A helical surface that mixes nonpolar side chains with lysines and acidic residues poses a double problem: a binder must shield the former from water without stranding the charges of the latter. Here that surface belonged to a DUF1059 domain-containing protein, and the binder was a 122-residue nanobody.

Target sequence: MKTMTCKELGGQCDQELSAESWDEMVKVMTKHVMEKHPDVAKEMEKMHKQDPQKWGKEMKPKWNAAPDL

Starting nanobody: ELQLVESGGGLVQAGGSLTVSCAASGRGFSESLLAWSRQAPGKERELVAGIENDGSTVYADTVKGRFTISRDNAKNTLYLQMNSLKPEDTAMYYCAAATIDYDNGGTLRFYWGQGTQVTVSG

Folding the sequences together gives this model.
């Protein structure tokens, strides 16, 4: 299990998010952004249209480097 | 890829009821996290209600007990039943979907409709 904050994943708040795998972390972050940060979700839609891989390429290495609990 | 189109907005008297709908086309509706958000003039967009693919729901405190979110995966349609409407519910209502694009390394995918206006007078 690894823990990262919303801000560490490109969001706006200090909420800690935890998951057992990168795929689960992507799901957890997706739900968090949709529910808590709709304006961020709108900006991420724009970013995705311009570069679909930008978020994943920037954040997955941070996940890989994060300590396991 | 999902495309979302809202409908059902309009002018309604305070205390009245209205149902807004969101028709989806494309793939992934049944696996998506779905939501209604709203934006009033001069305000930030805010969550109204969300519904997961397993049927679990969440509501903003300001709408609990008055609004009901539901989904019909067979029809690719998201609904918001709004009862006991108040003037402060006046806003553009947006349908949203969130999916995960595993083909692009776990990219978060958000889709938004164009919105439907709900105006509550009185």
């Amino acid at each position: 299990m690894k823990t990262m904050t919303c801000k560490e994943l490109g969001g706006q708040c200090d909420q800690e998010l935890s998951a057992e795998s990168w795929d689960e972390m992507v799901k957890v972050m997706t739900k968090h952004v949709m529910e808590k940060h709709p304006d961020v979700a709108k900006e991420m839609e724009k970013m995705h249209k311009q570069d679909p891989q930008k978020w994943g390429k920037e954040m997955k290495p941070k996940w890989n480097a994060a300590p396991d609990l | 890829e999902l495309q979302l189109v809202e409908s059902g907005g309009g002018l309604v008297q305070a205390g009245g009821s209205l149902t807004v709908s969101c028709a989806a086309s494309g793939r992934g509706f049944s696996e998506s996290l779905l939501a209604w958000s709203r934006q009033a003039p001069g305000k930030e967009r805010e969550l109204v209600a969300g519904i997961e693919n397993d049927g679990s729901t969440v509501y903003a405190d300001t709408v609990k007990g008055r609004f009901t979110i539901s989904r019909d995966n067979a029809k690719n349609t998201l609904y918001l039943q709004m009862n006991s409407l108040k003037p402060e519910d006046t806003a553009m209502y947006y349908c949203a979907a969130a999916t995960i694009d595993y083909d692009n390394g776990g990219t978060l995918r958000f889709y938004w409709g164009q919105g439907t206006q709900v105006t509550v007078s009185g």

All structures and changes in binding were computed predictions, not measurements. Residues are numbered sequentially along each chain, without an antibody numbering scheme. Every mutation was made in the nanobody, and each variant was built on and compared with the baseline, the best design up to that point.

The first variant put lysine in place of Arg109, a CDR3 residue that rested against the target's His48. Following this mutation, the complex showed essentially unchanged predicted binding. Lysine also reached His48, suggesting that either long, cationic side chain could serve. The baseline kept arginine.

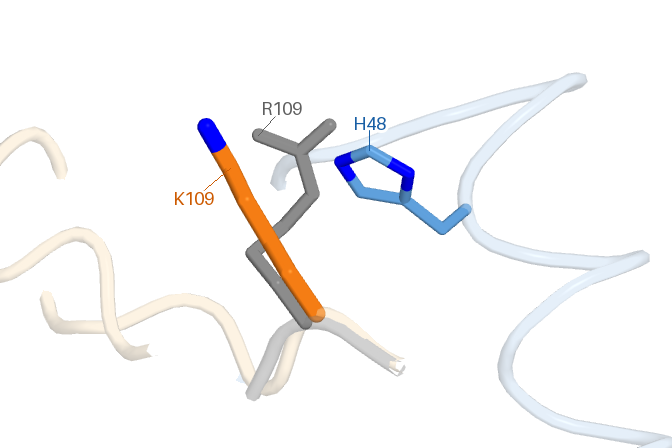
Lysine (orange) in place of Arg109 (gray), with the target's His48 (blue). Only one of the repeated predictions is pictured each time, with dashes for its possible hydrogen bonds; only those that persist from model to model count as bonds in the text.

In CDR1, threonine was put in place of Leu33, which lay against the target's Lys31 and Met34. Grafting it onto the baseline loosened the modelled grip. No reliable pose emerged, but a shorter, more polar side chain would plausibly cover the methionine and the lysine's hydrocarbon stem less well.

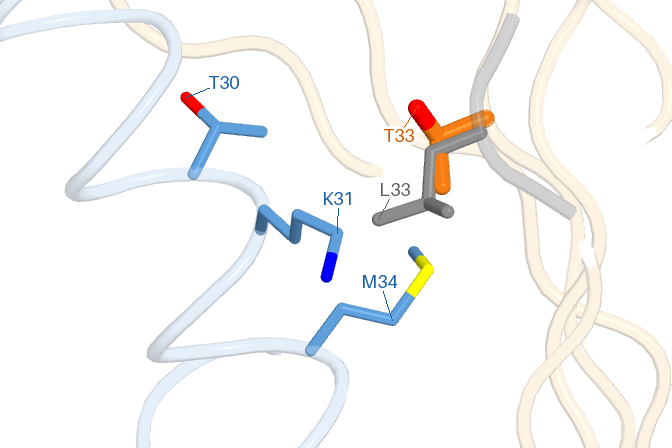
Threonine in place of Leu33, with target Thr30, Lys31 and Met34.

Next came valine in place of Asn104, a CDR3 residue that touched and hydrogen-bonded to the target's Gln53. Carrying valine, the binder was predicted to bind about as well as the baseline. The contact survived without the hydrogen bond, while the binder's Trp112 gained a backbone hydrogen bond to target Glu45. The amide appeared dispensable, though valine was not adopted.

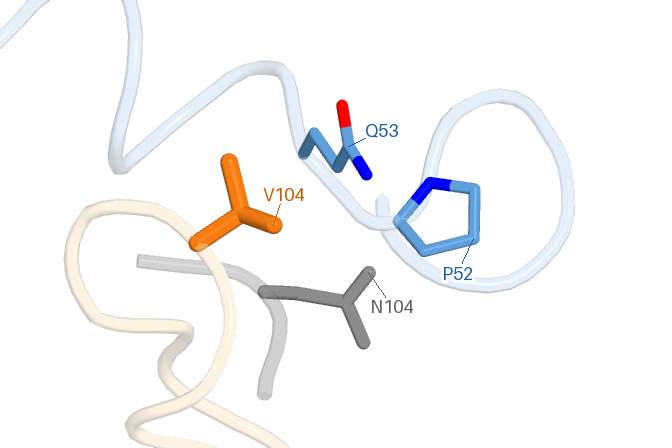
Valine in place of Asn104, with target Pro52 and Gln53.

A double CDR3 variant had leucine in place of Ile100, which touched target Val26 and Lys27, and aspartate in place of Leu108, which nestled among target Val26, Met29, Thr30, Met44 and Trp55. Following these mutations, predicted binding was severely impaired. The model gave no trustworthy pose. Burying a carboxylate in a largely nonpolar pocket was a likely cause, although neither mutation was tested alone.

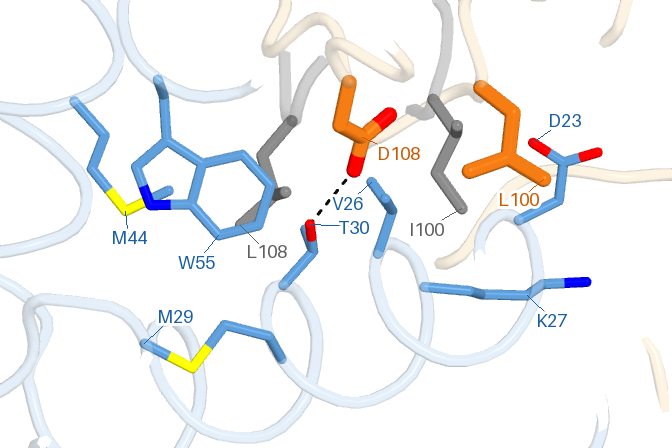
Aspartate in place of Leu108 and leucine in place of Ile100, with target Val26, Lys27, Met44 and Trp55.

Tyrosine was then put in place of Gly105 in CDR3, whose backbone hydrogen-bonded to the target's Trp22. This graft left the computed grip much the same and was not kept. Tyrosine preserved that bond and reached target Gln53, Gly56 and Lys57, but the binder's Asn104 and Thr107 lost their hydrogen bonds to target Gln53 and Pro52. Gains and losses along the loop may have cancelled.

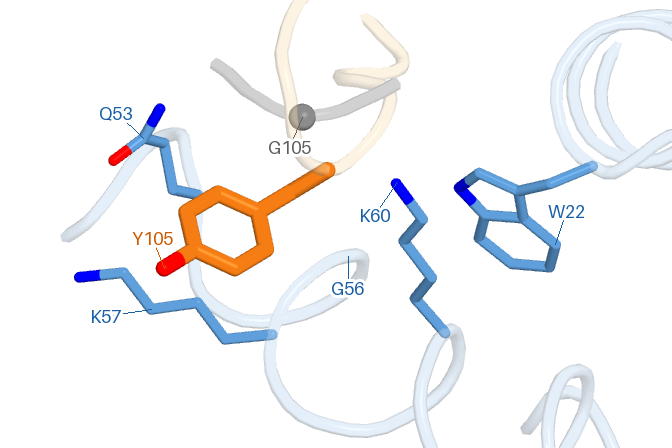
Tyrosine in place of Gly105, with target Trp22, Gln53, Gly56 and Lys57.

At the base of CDR3, tryptophan went in place of Ala97, which only grazed the target's Met34. Carrying it, the binder fell below the baseline in predicted binding. Its pose was uncertain, so crowding by the bulky indole could only be suspected.

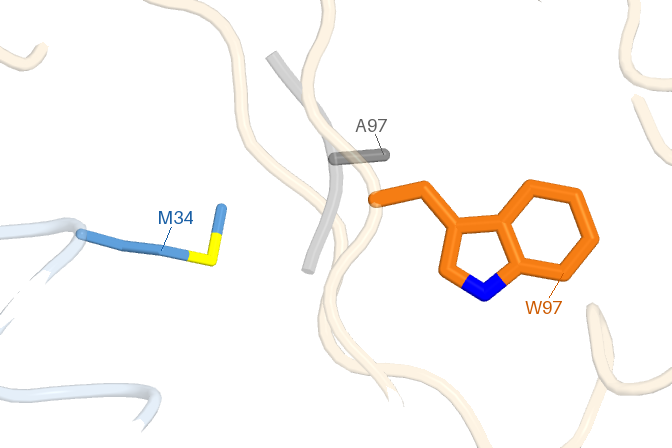
Tryptophan in place of Ala97, with target Met34.

Another variant had valine in place of Leu33, the CDR1 neighbor of target Lys31 and Met34. Following this mutation, the complex showed impaired binding in the model, with no dependable pose. Since nonpolar valine shared threonine's outcome, short reach or branching at the beta carbon seemed a better explanation than polarity alone.

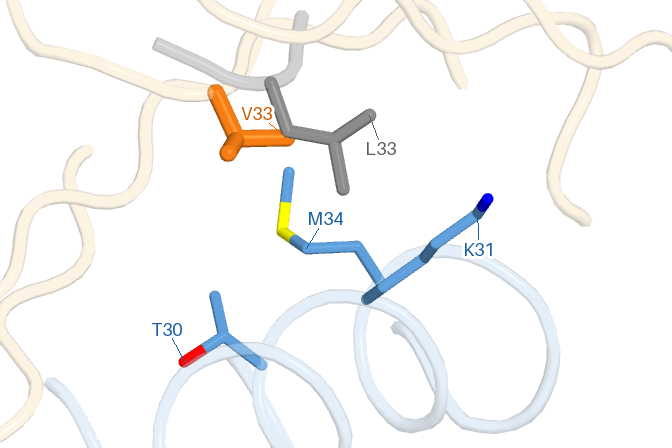
Valine in place of Leu33, with target Thr30, Lys31 and Met34.

Phenylalanine was put in place of Leu108, in the pocket lined by target Val26, Met29, Thr30, Met44 and Trp55. Grafting it onto the baseline left the expected grip about the same. The ring met Thr30, Met44 and Trp55, while the binder's Glu52 and Asn53 gained polar contacts with target Lys27. The pocket apparently tolerated another hydrophobic shape, but leucine stayed.

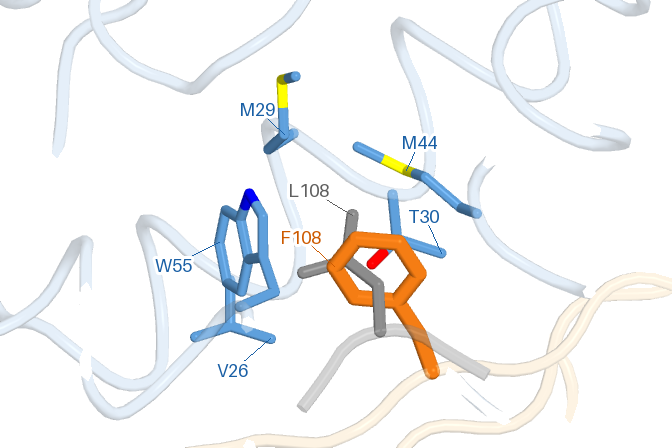
Phenylalanine in place of Leu108, with target Val26, Met29, Thr30, Met44 and Trp55.

The next variant combined tyrosine in place of Asn104, the partner of target Gln53, with proline in place of Leu108 in that same pocket. Carrying both, the binder was greatly improved in predicted binding and became the baseline. Tyrosine lay against Gln53, and proline kept leucine's contacts except Met29. The binder's Arg109 gained a salt bridge and Phe110 a backbone hydrogen bond to target Glu45, while its Trp112 reached target Met34. The loop may have seated more favorably, but neither mutation could be credited separately.

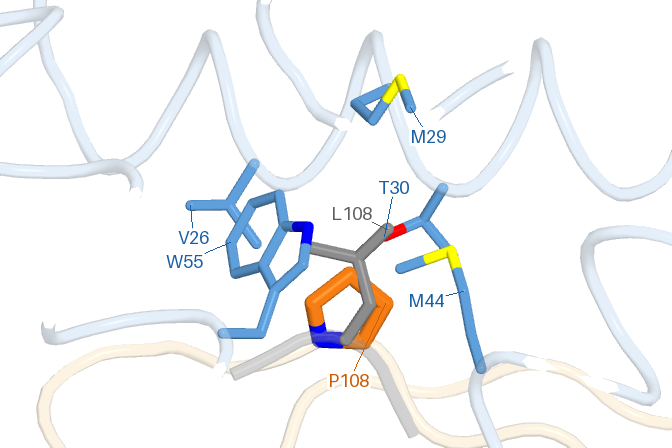
Proline in place of Leu108, with target Val26, Met29, Thr30, Met44 and Trp55.

Proline was next put in place of Gly106, a CDR3 residue that skimmed target Trp22, Val26 and Trp55. Following this mutation, the complex showed improved computed binding, and Pro106 joined the baseline. Its ring packed against Trp22 and Val26, and the binder's Tyr102 hydrogen-bonded to target Asp23, although the binder's Gly105 lost its bond to Trp22. Added nonpolar surface and a stiffer backbone probably outweighed that loss.

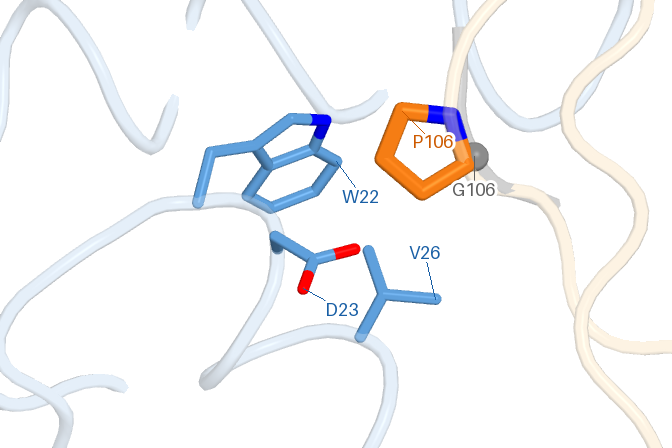
Proline in place of Gly106, with target Trp22, Asp23 and Val26.

Phenylalanine in place of Tyr104 removed the hydroxyl from a ring that now lay on target Pro52 and Gln53. The graft left the predicted grip effectively unchanged. Both contacts persisted, implying that the hydroxyl contributed little. Tyrosine remained in the baseline.

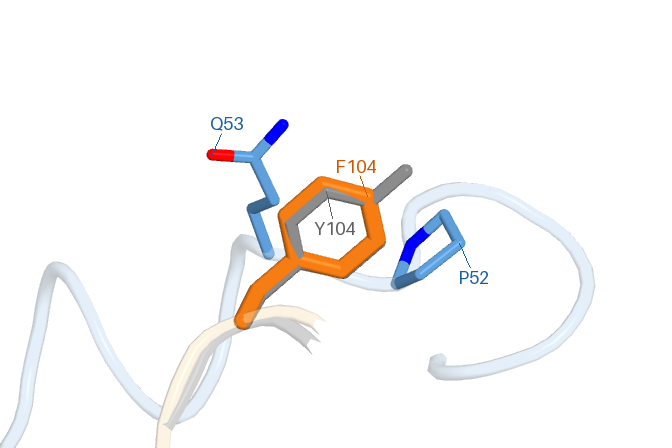
Phenylalanine in place of Tyr104, with target Pro52 and Gln53.

Isoleucine in place of Leu33, beside target Lys31 and Met34, was paired with leucine in place of Phe110, a CDR3 residue spanning target Thr30, Val33, Met34, Ala41 and Met44. Carrying this pair, the binder was predicted to bind far more weakly than the baseline. Isoleucine retained its predecessor's contacts, but Leu110 lost Thr30, Val33 and Met44, and the binder's Trp112 parted from Met34. This suggested an underfilled hollow, though beta branching at position 33 may also have contributed.

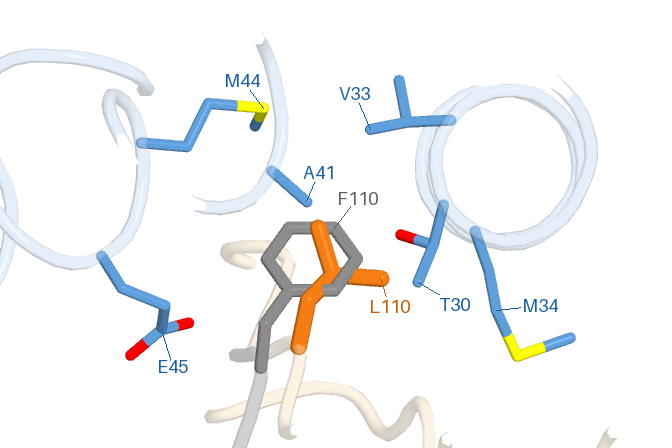
Leucine in place of Phe110, with target Thr30, Val33, Met34, Ala41 and Met44.

Valine was put in place of Ile100, which by then touched target Val26, Lys27 and Thr30. Following this mutation, modelled binding improved, and valine was carried forward. It kept Val26 and Lys27 but gave up Thr30, so the contacts did not explain the gain.

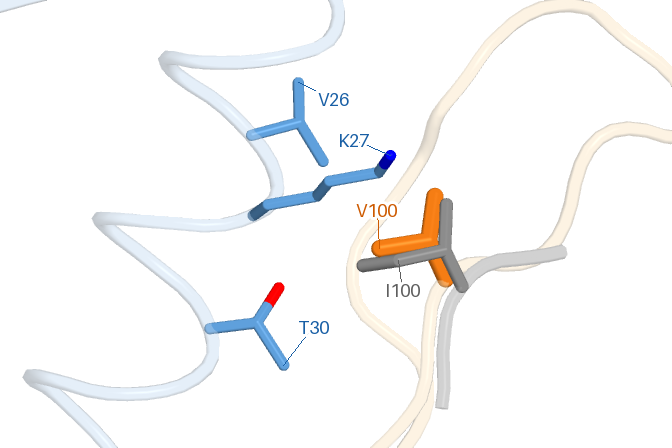
Valine in place of Ile100, with target Val26, Lys27 and Thr30.

Methionine went in place of Pro108, which sat among target Val26, Thr30, Met44 and Trp55. Grafted onto the baseline, it made little difference to the predicted grip, and proline was retained. Methionine traded Val26 for target Met29, and the binder's Thr107 lost touch with Trp55. Nonpolar filling seemed to matter more here than proline's rigidity.

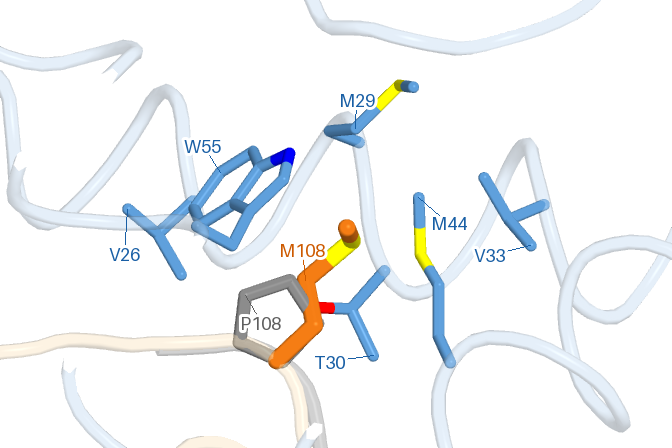
Methionine in place of Pro108, with target Val26, Met29, Thr30, Met44 and Trp55.

Phenylalanine was put in place of Thr107, a CDR3 residue resting on the target's Trp55. Carrying it, the binder had weaker computed binding than the baseline. The ring kept Trp55 and added target His48, so lost packing did not account for the result; its bulk may have strained the loop.

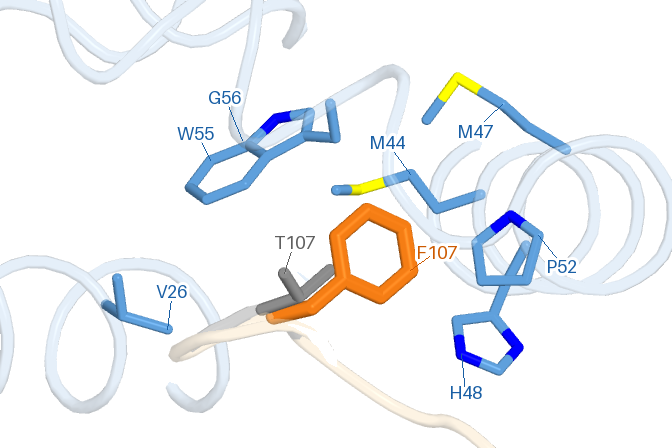
Phenylalanine in place of Thr107, with target His48, Pro52 and Trp55.

Tyrosine was introduced both in place of Val58, a CDR2 residue against target Glu35, and in place of Thr107, against target Trp55. Following these mutations, the complex showed greatly impaired predicted binding. Tyr58 scarcely reached Glu35, whereas Tyr107 met target His48, Pro52 and Trp55. A ring at 107 may again have been unfavorable, but the two effects could not be separated.

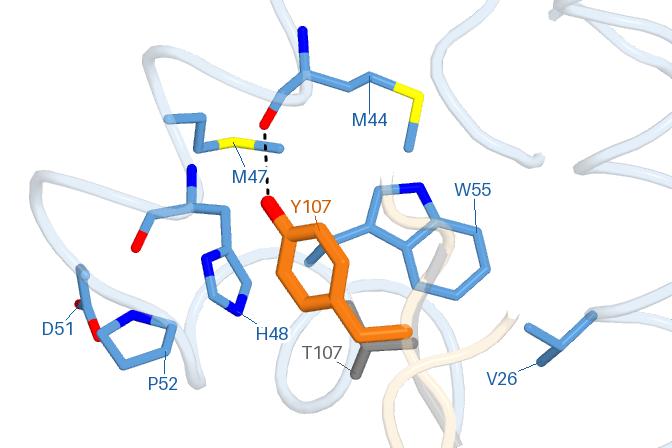
Tyrosine in place of Thr107, with target His48, Pro52 and Trp55.

The best design overall differed from the start by Val100, Tyr104, Pro106 and Pro108, all in CDR3. It was predicted to bind far better than the starting nanobody, with a confidently modelled interface.

Final nanobody: ELQLVESGGGLVQAGGSLTVSCAASGRGFSESLLAWSRQAPGKERELVAGIENDGSTVYADTVKGRFTISRDNAKNTLYLQMNSLKPEDTAMYYCAAATVDYDYGPTPRFYWGQGTQVTVSG

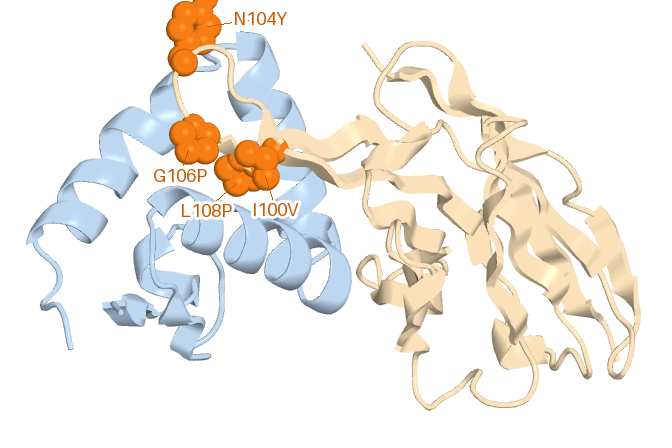
The final complex, with the target pale blue, the binder pale orange and the side chains that differ from the start as orange spheres.

The predictions favored a binder that covered the target's nonpolar helical face with closely fitted side chains. The binder's Phe110 and framework Trp112 covered the region around target Met34 and Ala41, with its Leu33 also meeting Met34. Position 108 suited a hydrophobic residue against target Thr30, Met44 and Trp55, whether leucine, phenylalanine, proline or methionine. Near target Val26, the model preferred valine at 100 and proline at 106, while either tyrosine or phenylalanine served at 104.

The predictions argued against short, beta-branched residues at 33, tryptophan at 97 and aromatic rings at 107. Less certainly, because the evidence came from paired mutations, they disfavored a negative charge at 108, a smaller residue at 110 and tyrosine at 58. Touching more of the target did not in itself improve predicted binding.